The target was ADP-ribose pyrophosphatase from Clostridiales Family XVII. Incertae Sedis.

Target sequence: METRRGPGRQVFRGRALAVRVDPVWVRGRPATREVVERVPAVAVVAEAARRRLVVIRQWRWAVGEPLWEIPAGKIDAGEAALTAAVRELQEETGFLAGDCRPVLSMYPSPGYTTERIDLFYARDLRAGAPQPDEEEEIGVELWDEDRIRRALAAGEVRNAVTLLGLYWWLDQMRG

Starting minibinder: SRSTGPGGRIRRREEAAFARRLRAVYEYYFRRYRHAKKKMRLAAEAGDPETFRFYKAEFERLTREFLPAARALLDR

Structure prediction before any mutation:
Amino acid sequence: METRRGPGRQVFRGRALAVRVDPVWVRGRPATREVVERVPAVAVVAEAARRRLVVIRQWRWAVGEPLWEIPAGKIDAGEAALTAAVRELQEETGFLAGDCRPVLSMYPSPGYTTERIDLFYARDLRAGAPQPDEEEEIGVELWDEDRIRRALAAGEVRNAVTLLGLYWWLDQMRG
Amino acid sequence: SRSTGPGGRIRRREEAAFARRLRAVYEYYFRRYRHAKKKMRLAAEAGDPETFRFYKAEFERLTREFLPAARALLDR
């Protein structure tokens, strides 16, 4: 077990993240840990009629590529994760969930970030008003099981939480 | 990942056509939503309430058009 050697020091604060450096003991020796602070987020496996999943396409500046993703976004201050899941789904896609429930909680990269992502499964979708971000283009598609399997086999999905959500959904259909 | 028969090939074409229609609806409305939101923000920053009201009304019109179009696709 690593232990704290002293208070952490914030070395950067931006709009999307903050960075701190923590002094720690590792096997009795002094070391430091660089930690990217992120608020928790939600991601949604959203199932429309005929067993189609909502998938979005977004440009991801950090990797310089557009990626296929399940809807996801930050939990607002004071907001319950379930409320955030329903809200993010609607804002990004216009879909209103009639049913939404938690699936699991994950750390996408615990080696350097505090980010936790809570995965939800939404069903009974209806059309509602979207609120897309003015600065981002989001494509929206509905993928049936065959399209999902082809995308996975072809390596088209390269987002970790999306891979987890799609494989979880495929496994649920077998069990 | 190829279709293995005529029924599978027809279903893939129908799903591809559905996907294109859905994408087209979303691209049409989301582009216009983003444009209206940007114009409203810029108008507010410039103290231009007439331009703000115009794009707010455009946003509301787009919503009224989008809901039935999206519902028709979701109910297919």

All structures and binding changes described here were predicted computationally, not observed in experiments.

## Round 1: Leu67

Leucine 67, which rested against the target's Ala127 and Gly128 from the binder's second helix, was changed to isoleucine. The variant outperformed the starting design in silico and became the parent. Ile67 touched the same loop residues, so the contacts did not explain the gain.

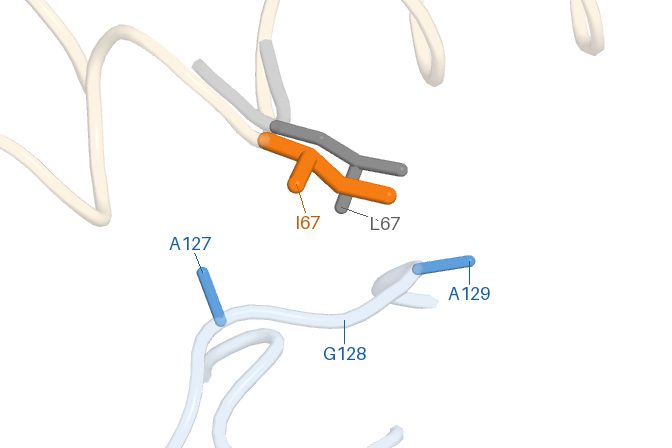
Leucine 67 (gray) to isoleucine (orange), with target residues Ala127, Gly128 and Ala129 in blue. Dashes in these pictures mark polar contacts in a single prediction; the text follows the consensus of the predictions, so the two can differ.

## Round 2: Lys38

In the first helix, lysine 38, whose backbone hydrogen-bonded to the target's Glu134, was changed to arginine. The variant scored level with the parent, which was retained. Arg38 added packing against Glu134 and kept the hydrogen bond, which presumably needed no particular side chain.

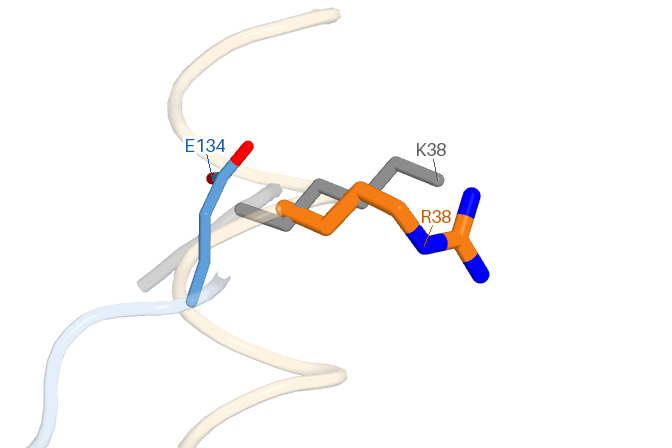
Lysine 38 to arginine, beside the target's Glu134.

## Round 3: Tyr33

The substitution of tyrosine 33 to leucine removed a first-helix ring that lay against the target's Pro130 and Pro132. By the model, this variant was far less likely to bind, and it was dropped. It could not be placed reliably on the target. Aromatic rings pack well on prolines, and this particular parent may have depended on that support.

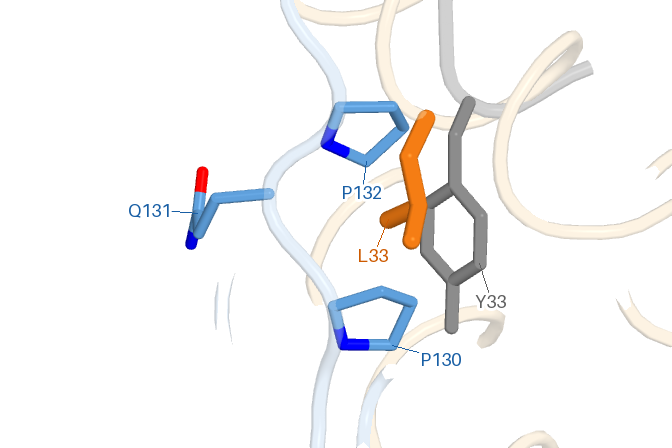
Tyrosine 33 to leucine, overlaid on the parent's pose near the target's Pro130, Gln131 and Pro132.

## Round 4: Ala19

Alanine 19, a first-helix residue without persistent target contacts, was changed to asparagine. The variant scored above the parent and replaced it. Asn19 packed against the target's Glu141 and hydrogen-bonded to the backbone of Leu142, suggesting that its short amide supplied a new anchor on this strand. Elsewhere, the binder's Arg12 gained a salt bridge to the target's Asp146, while Lys38 of the binder lost its hydrogen bond.

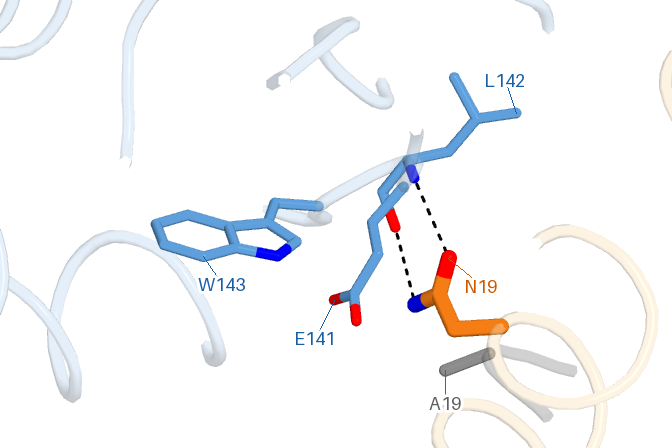
Alanine 19 to asparagine, with the target's Glu141, Leu142 and Trp143.

## Round 5: Tyr26 and Lys38

Two first-helix substitutions were combined: tyrosine 26 to isoleucine and lysine 38 to methionine. Tyr26 had touched the target's Thr93 and Val140 and hydrogen-bonded to the Thr93 backbone, while Lys38 lay against Glu134. The pair performed much like the parent in silico and was not kept. Ile26 retained only Val140, and Met38 merely grazed Glu134. New packing of the binder's Phe66 against the target's Gly94 and Gly128 may have compensated.

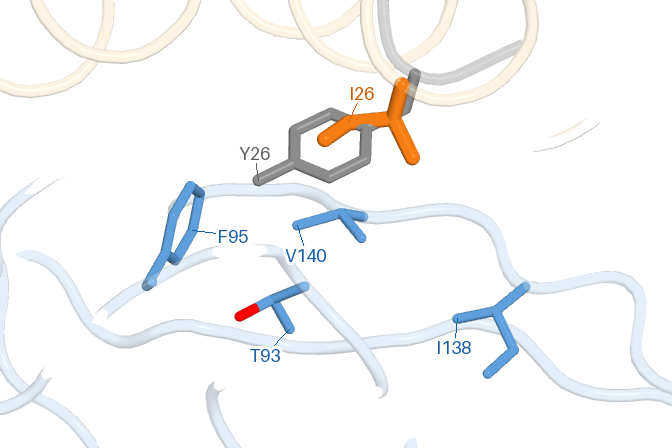
Tyrosine 26 to isoleucine, among the target's Thr93, Phe95, Ile138 and Val140.

## Round 6: Arg2 and Asn19

Arginine 2, a loop residue that brushed the target's Asp146, was changed to valine, and asparagine 19, which engaged Glu141 and Leu142, to tyrosine. The variant scored far below the parent and was discarded. No reliable binding pose emerged. Exchanging a hydrogen-bonded amide for a bulky ring was a plausible cause, although neither substitution was tested alone.

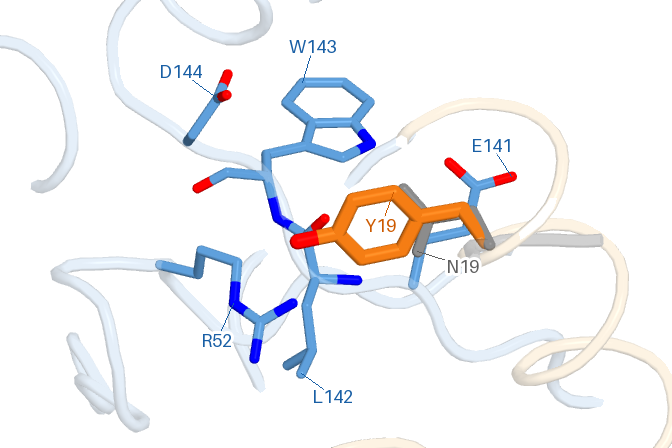
Asparagine 19 to tyrosine, overlaid on the parent's pose near the target's Arg52 and Glu141 through Asp144.

## Round 7: Tyr33 and Arg76

This round paired tyrosine 33 to leucine with arginine 76 to glutamine. Tyr33 had contacted the target's Pro130 and Pro132, and the backbone of the terminal Arg76 had hydrogen-bonded to the target's Arg50. The combination outperformed the parent in silico, and both substitutions were carried forward.

Leu33 touched only Pro132, and Gln76 preserved the backbone bond. Removing a positive charge near Arg50 may have helped, and Asn19, absent in round 3, may have made the ring dispensable. Either way, the same leucine fared very differently in a different sequence context.

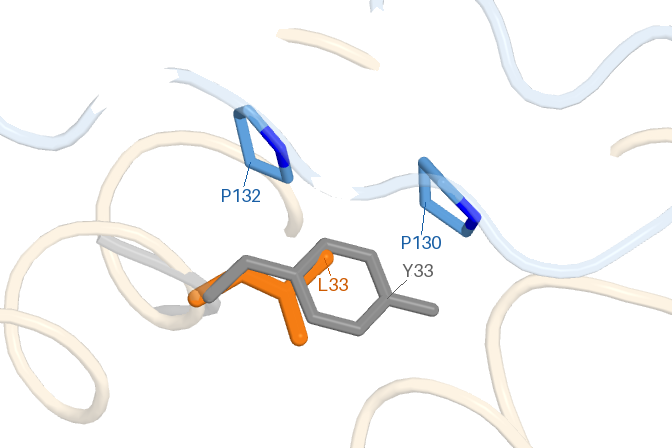
Tyrosine 33 to leucine, beside the target's Pro130 and Pro132.

## Round 8: Asn19 and Arg71

Asparagine 19 was changed to isoleucine and, in the second helix, arginine 71 to aspartate. The former had engaged the target's Glu141 and Leu142, whereas the latter scarcely reached Ala127. The variant underperformed in silico, so the parent stood. Asp71 packed against Ala127 and hydrogen-bonded to its backbone, but Ile19 made no lasting contact. Losing the amide anchor probably outweighed the new bond.

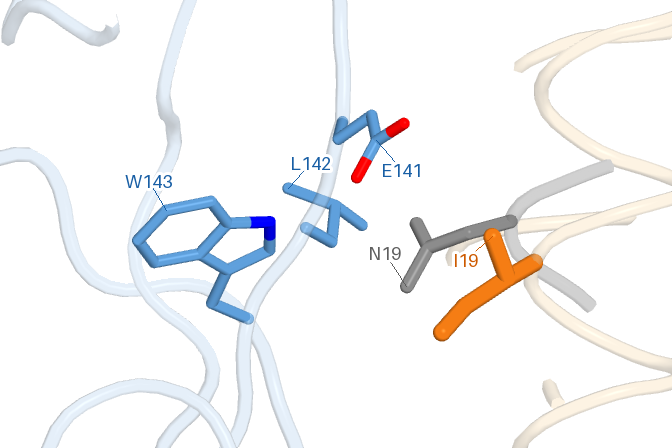
Asparagine 19 to isoleucine, with the target's Glu141, Leu142 and Trp143.

## Round 9: Arg41 and Leu74

Arginine 41, which formed a salt bridge from the first helix to the target's Glu134, was changed to histidine. Leucine 74, which packed from the second helix against the target's Phe95, Arg126 and Ala127, was changed to arginine. The model rated this variant far less likely to bind, and it was set aside.

The binder adopted a different pose, with His41 disengaged. Arg74 bonded to the target's Asp124 and Gly98 backbone but sat near the like-charged Arg126. These polar contacts apparently could not replace the original salt bridge and hydrophobic packing.

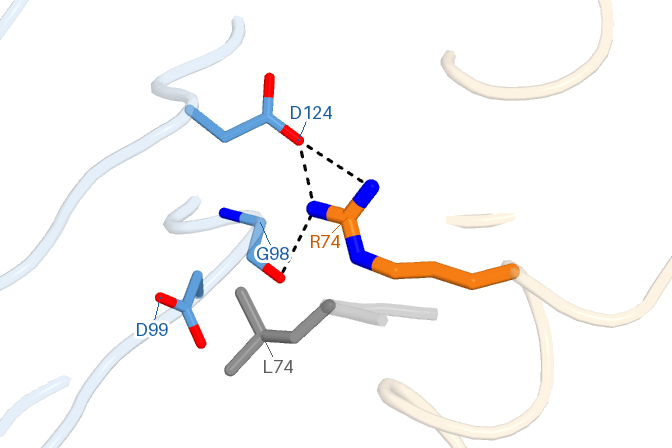
Leucine 74 to arginine, with the parent overlaid on the new pose near the target's Gly98, Asp99 and Asp124.

## Round 10: Leu22

Leucine 22, lying in the first helix against the target's Val140, Glu141 and Leu142, was changed to valine. Scoring above the parent, this variant took its place. Val22 kept only Val140 and Glu141, but the binder's Glu15 gained a salt bridge to the target's Arg52, and Phe66 reached the target's Gly94. The shorter side chain may have let the helices settle more favorably, despite some lost contacts elsewhere.

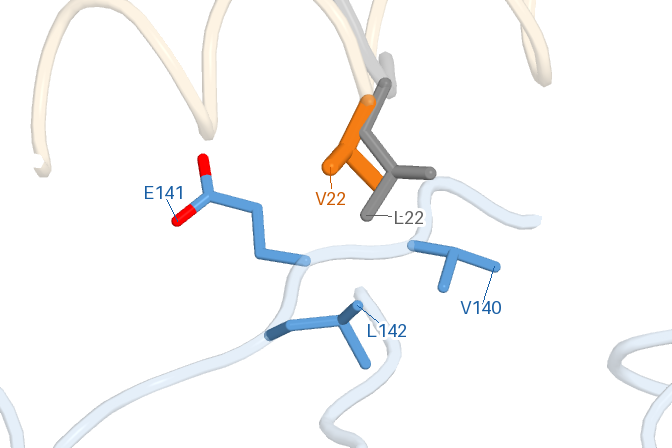
Leucine 22 to valine, against the target's Val140, Glu141 and Leu142.

## Round 11: Tyr26

Changing tyrosine 26 to phenylalanine removed the hydroxyl from a residue that hydrogen-bonded to the target's Thr93 and touched Val140. The variant matched the parent in silico and was not adopted. Phe26 lost the bond but packed against the target's Thr93, Phe95 and Val140, suggesting that nonpolar contact could serve about as well.

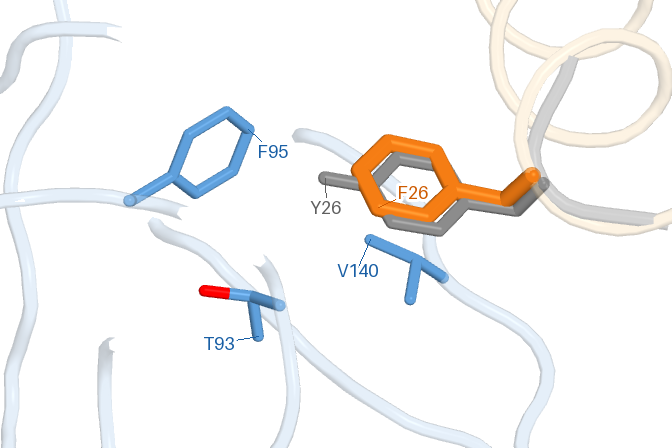
Tyrosine 26 to phenylalanine, among the target's Thr93, Phe95 and Val140.

## Round 12: Phe54

Phenylalanine 54, a second-helix residue with no stable target contact, was changed to lysine. By the model, binding was about as likely as before, and the parent was retained. Lys54 also stayed off the interface, which probably explained the tolerance.

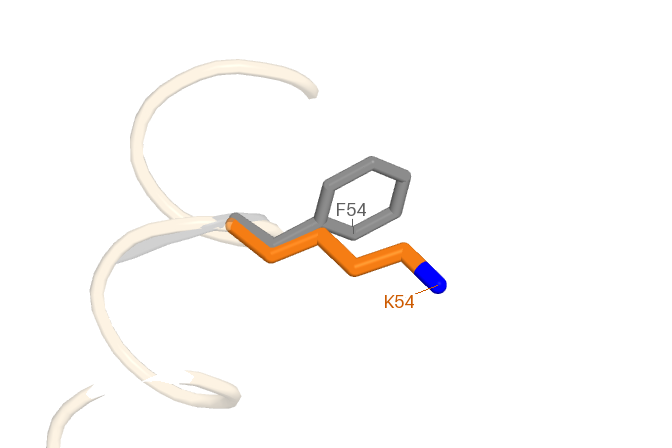
Phenylalanine 54 to lysine, with no target residue near enough to show.

## Round 13: Lys37

Lysine 37, which hydrogen-bonded from the first helix to the target's Gln131 and Pro132 backbone, was changed to arginine. The variant scored on a par with the parent and was not kept. Arg37 preserved those bonds and also reached the Gln131 backbone, a gain perhaps offset by the binder's Phe59 losing contact with Gln131.

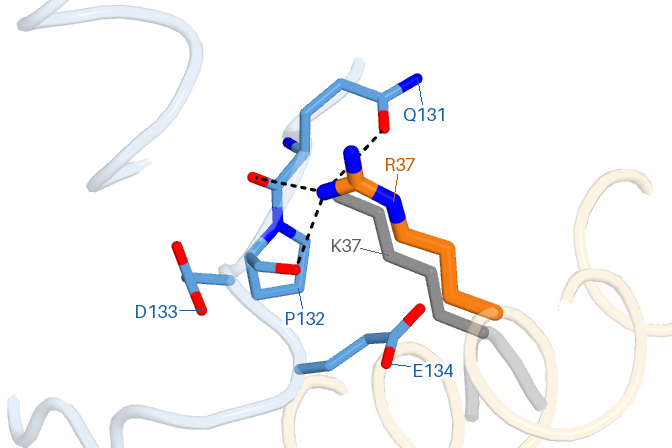
Lysine 37 to arginine, along the target's Gln131 through Glu134.

## Round 14: Arg23 and Lys37

Arginine 23 was changed to valine and lysine 37 to isoleucine, both in the first helix. Arg23 had formed a salt bridge with the target's Glu141, and Lys37 had bonded to Gln131 and Pro132. The variant greatly underperformed the parent in silico and was rejected. The pose shifted, and neither new residue held a target contact, probably because short nonpolar side chains lacked both reach and hydrogen-bond donors. Their individual effects could not be separated.

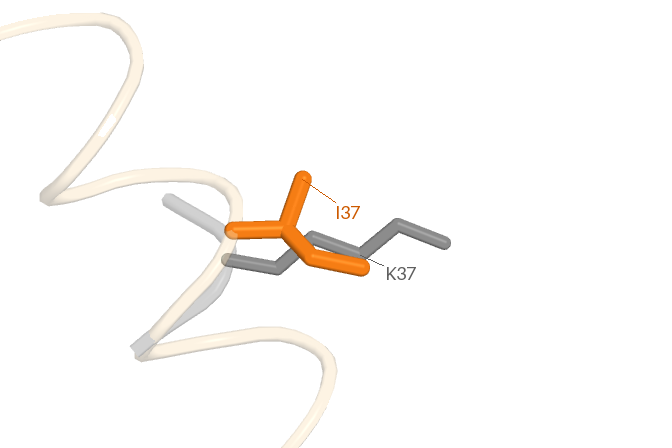
Lysine 37 to isoleucine, with the parent overlaid on the new pose and no target residue near enough to show.

## Round 15: Arg34

Arginine 34, which extended from the first helix along the target's Pro132, Asp133, Glu134 and Glu137, was changed to methionine. The variant scored about the same as the parent, which remained in place. Met34 kept all these contacts except Glu137, suggesting that length mattered more than charge here.

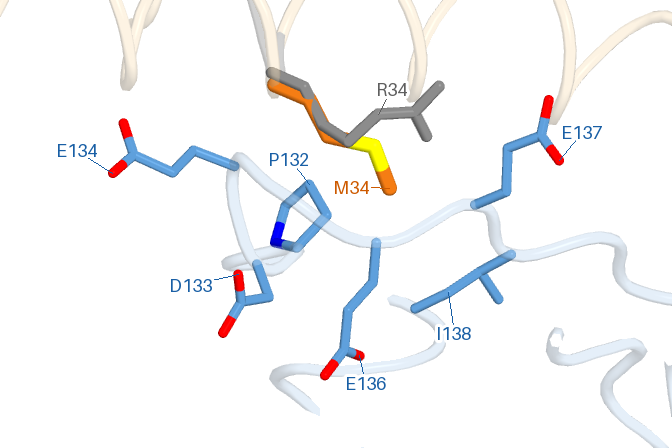
Arginine 34 to methionine, near the target's Pro132, Asp133, Glu134 and Glu137.

## What the predictions favored

The best design came from round 10 and scored far above the start. It carried Asn19, Val22, Leu33, Ile67 and Gln76.

Final sequence: SRSTGPGGRIRRREEAAFNRRVRAVYEYYFRRLRHAKKKMRLAAEAGDPETFRFYKAEFERLTREFIPAARALLDQ

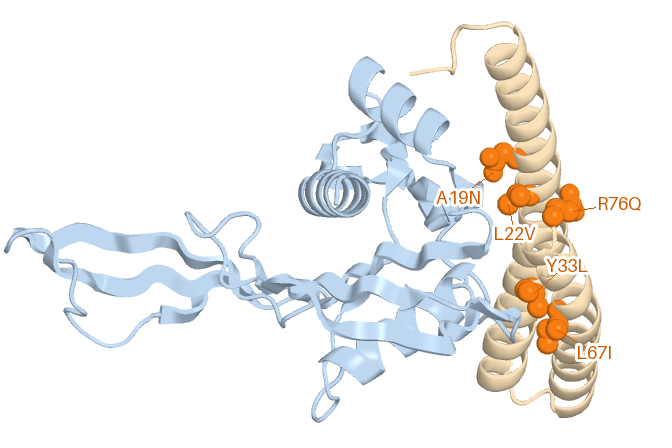
The final complex, with the target pale blue, the binder pale orange and side chains differing from the start as orange spheres.

Along the target's Val140 to Leu142 strand, the predictions favored a binder with a hydrogen-bonding amide at position 19 and a compact hydrophobic residue at 22, alongside Phe18 and the salt-bridging Arg23. The target's Pro130 to Glu134 loop was met by packing from binder positions 30, 33 and 34 and by long, positively charged donors at 37 and 41. On the second helix, the preferred design placed aliphatic residues at 67 and 74 around the target's Ala127.

Binder positions 26, 34, 38 and 54 tolerated the alternatives tried, whereas leucine at 33 depended on context. The model disfavored variants that put large hydrophobic residues at 19, made both 23 and 37 nonpolar, or combined a charge at 74 with the loss of Arg41, although each of these cautions rested on paired substitutions.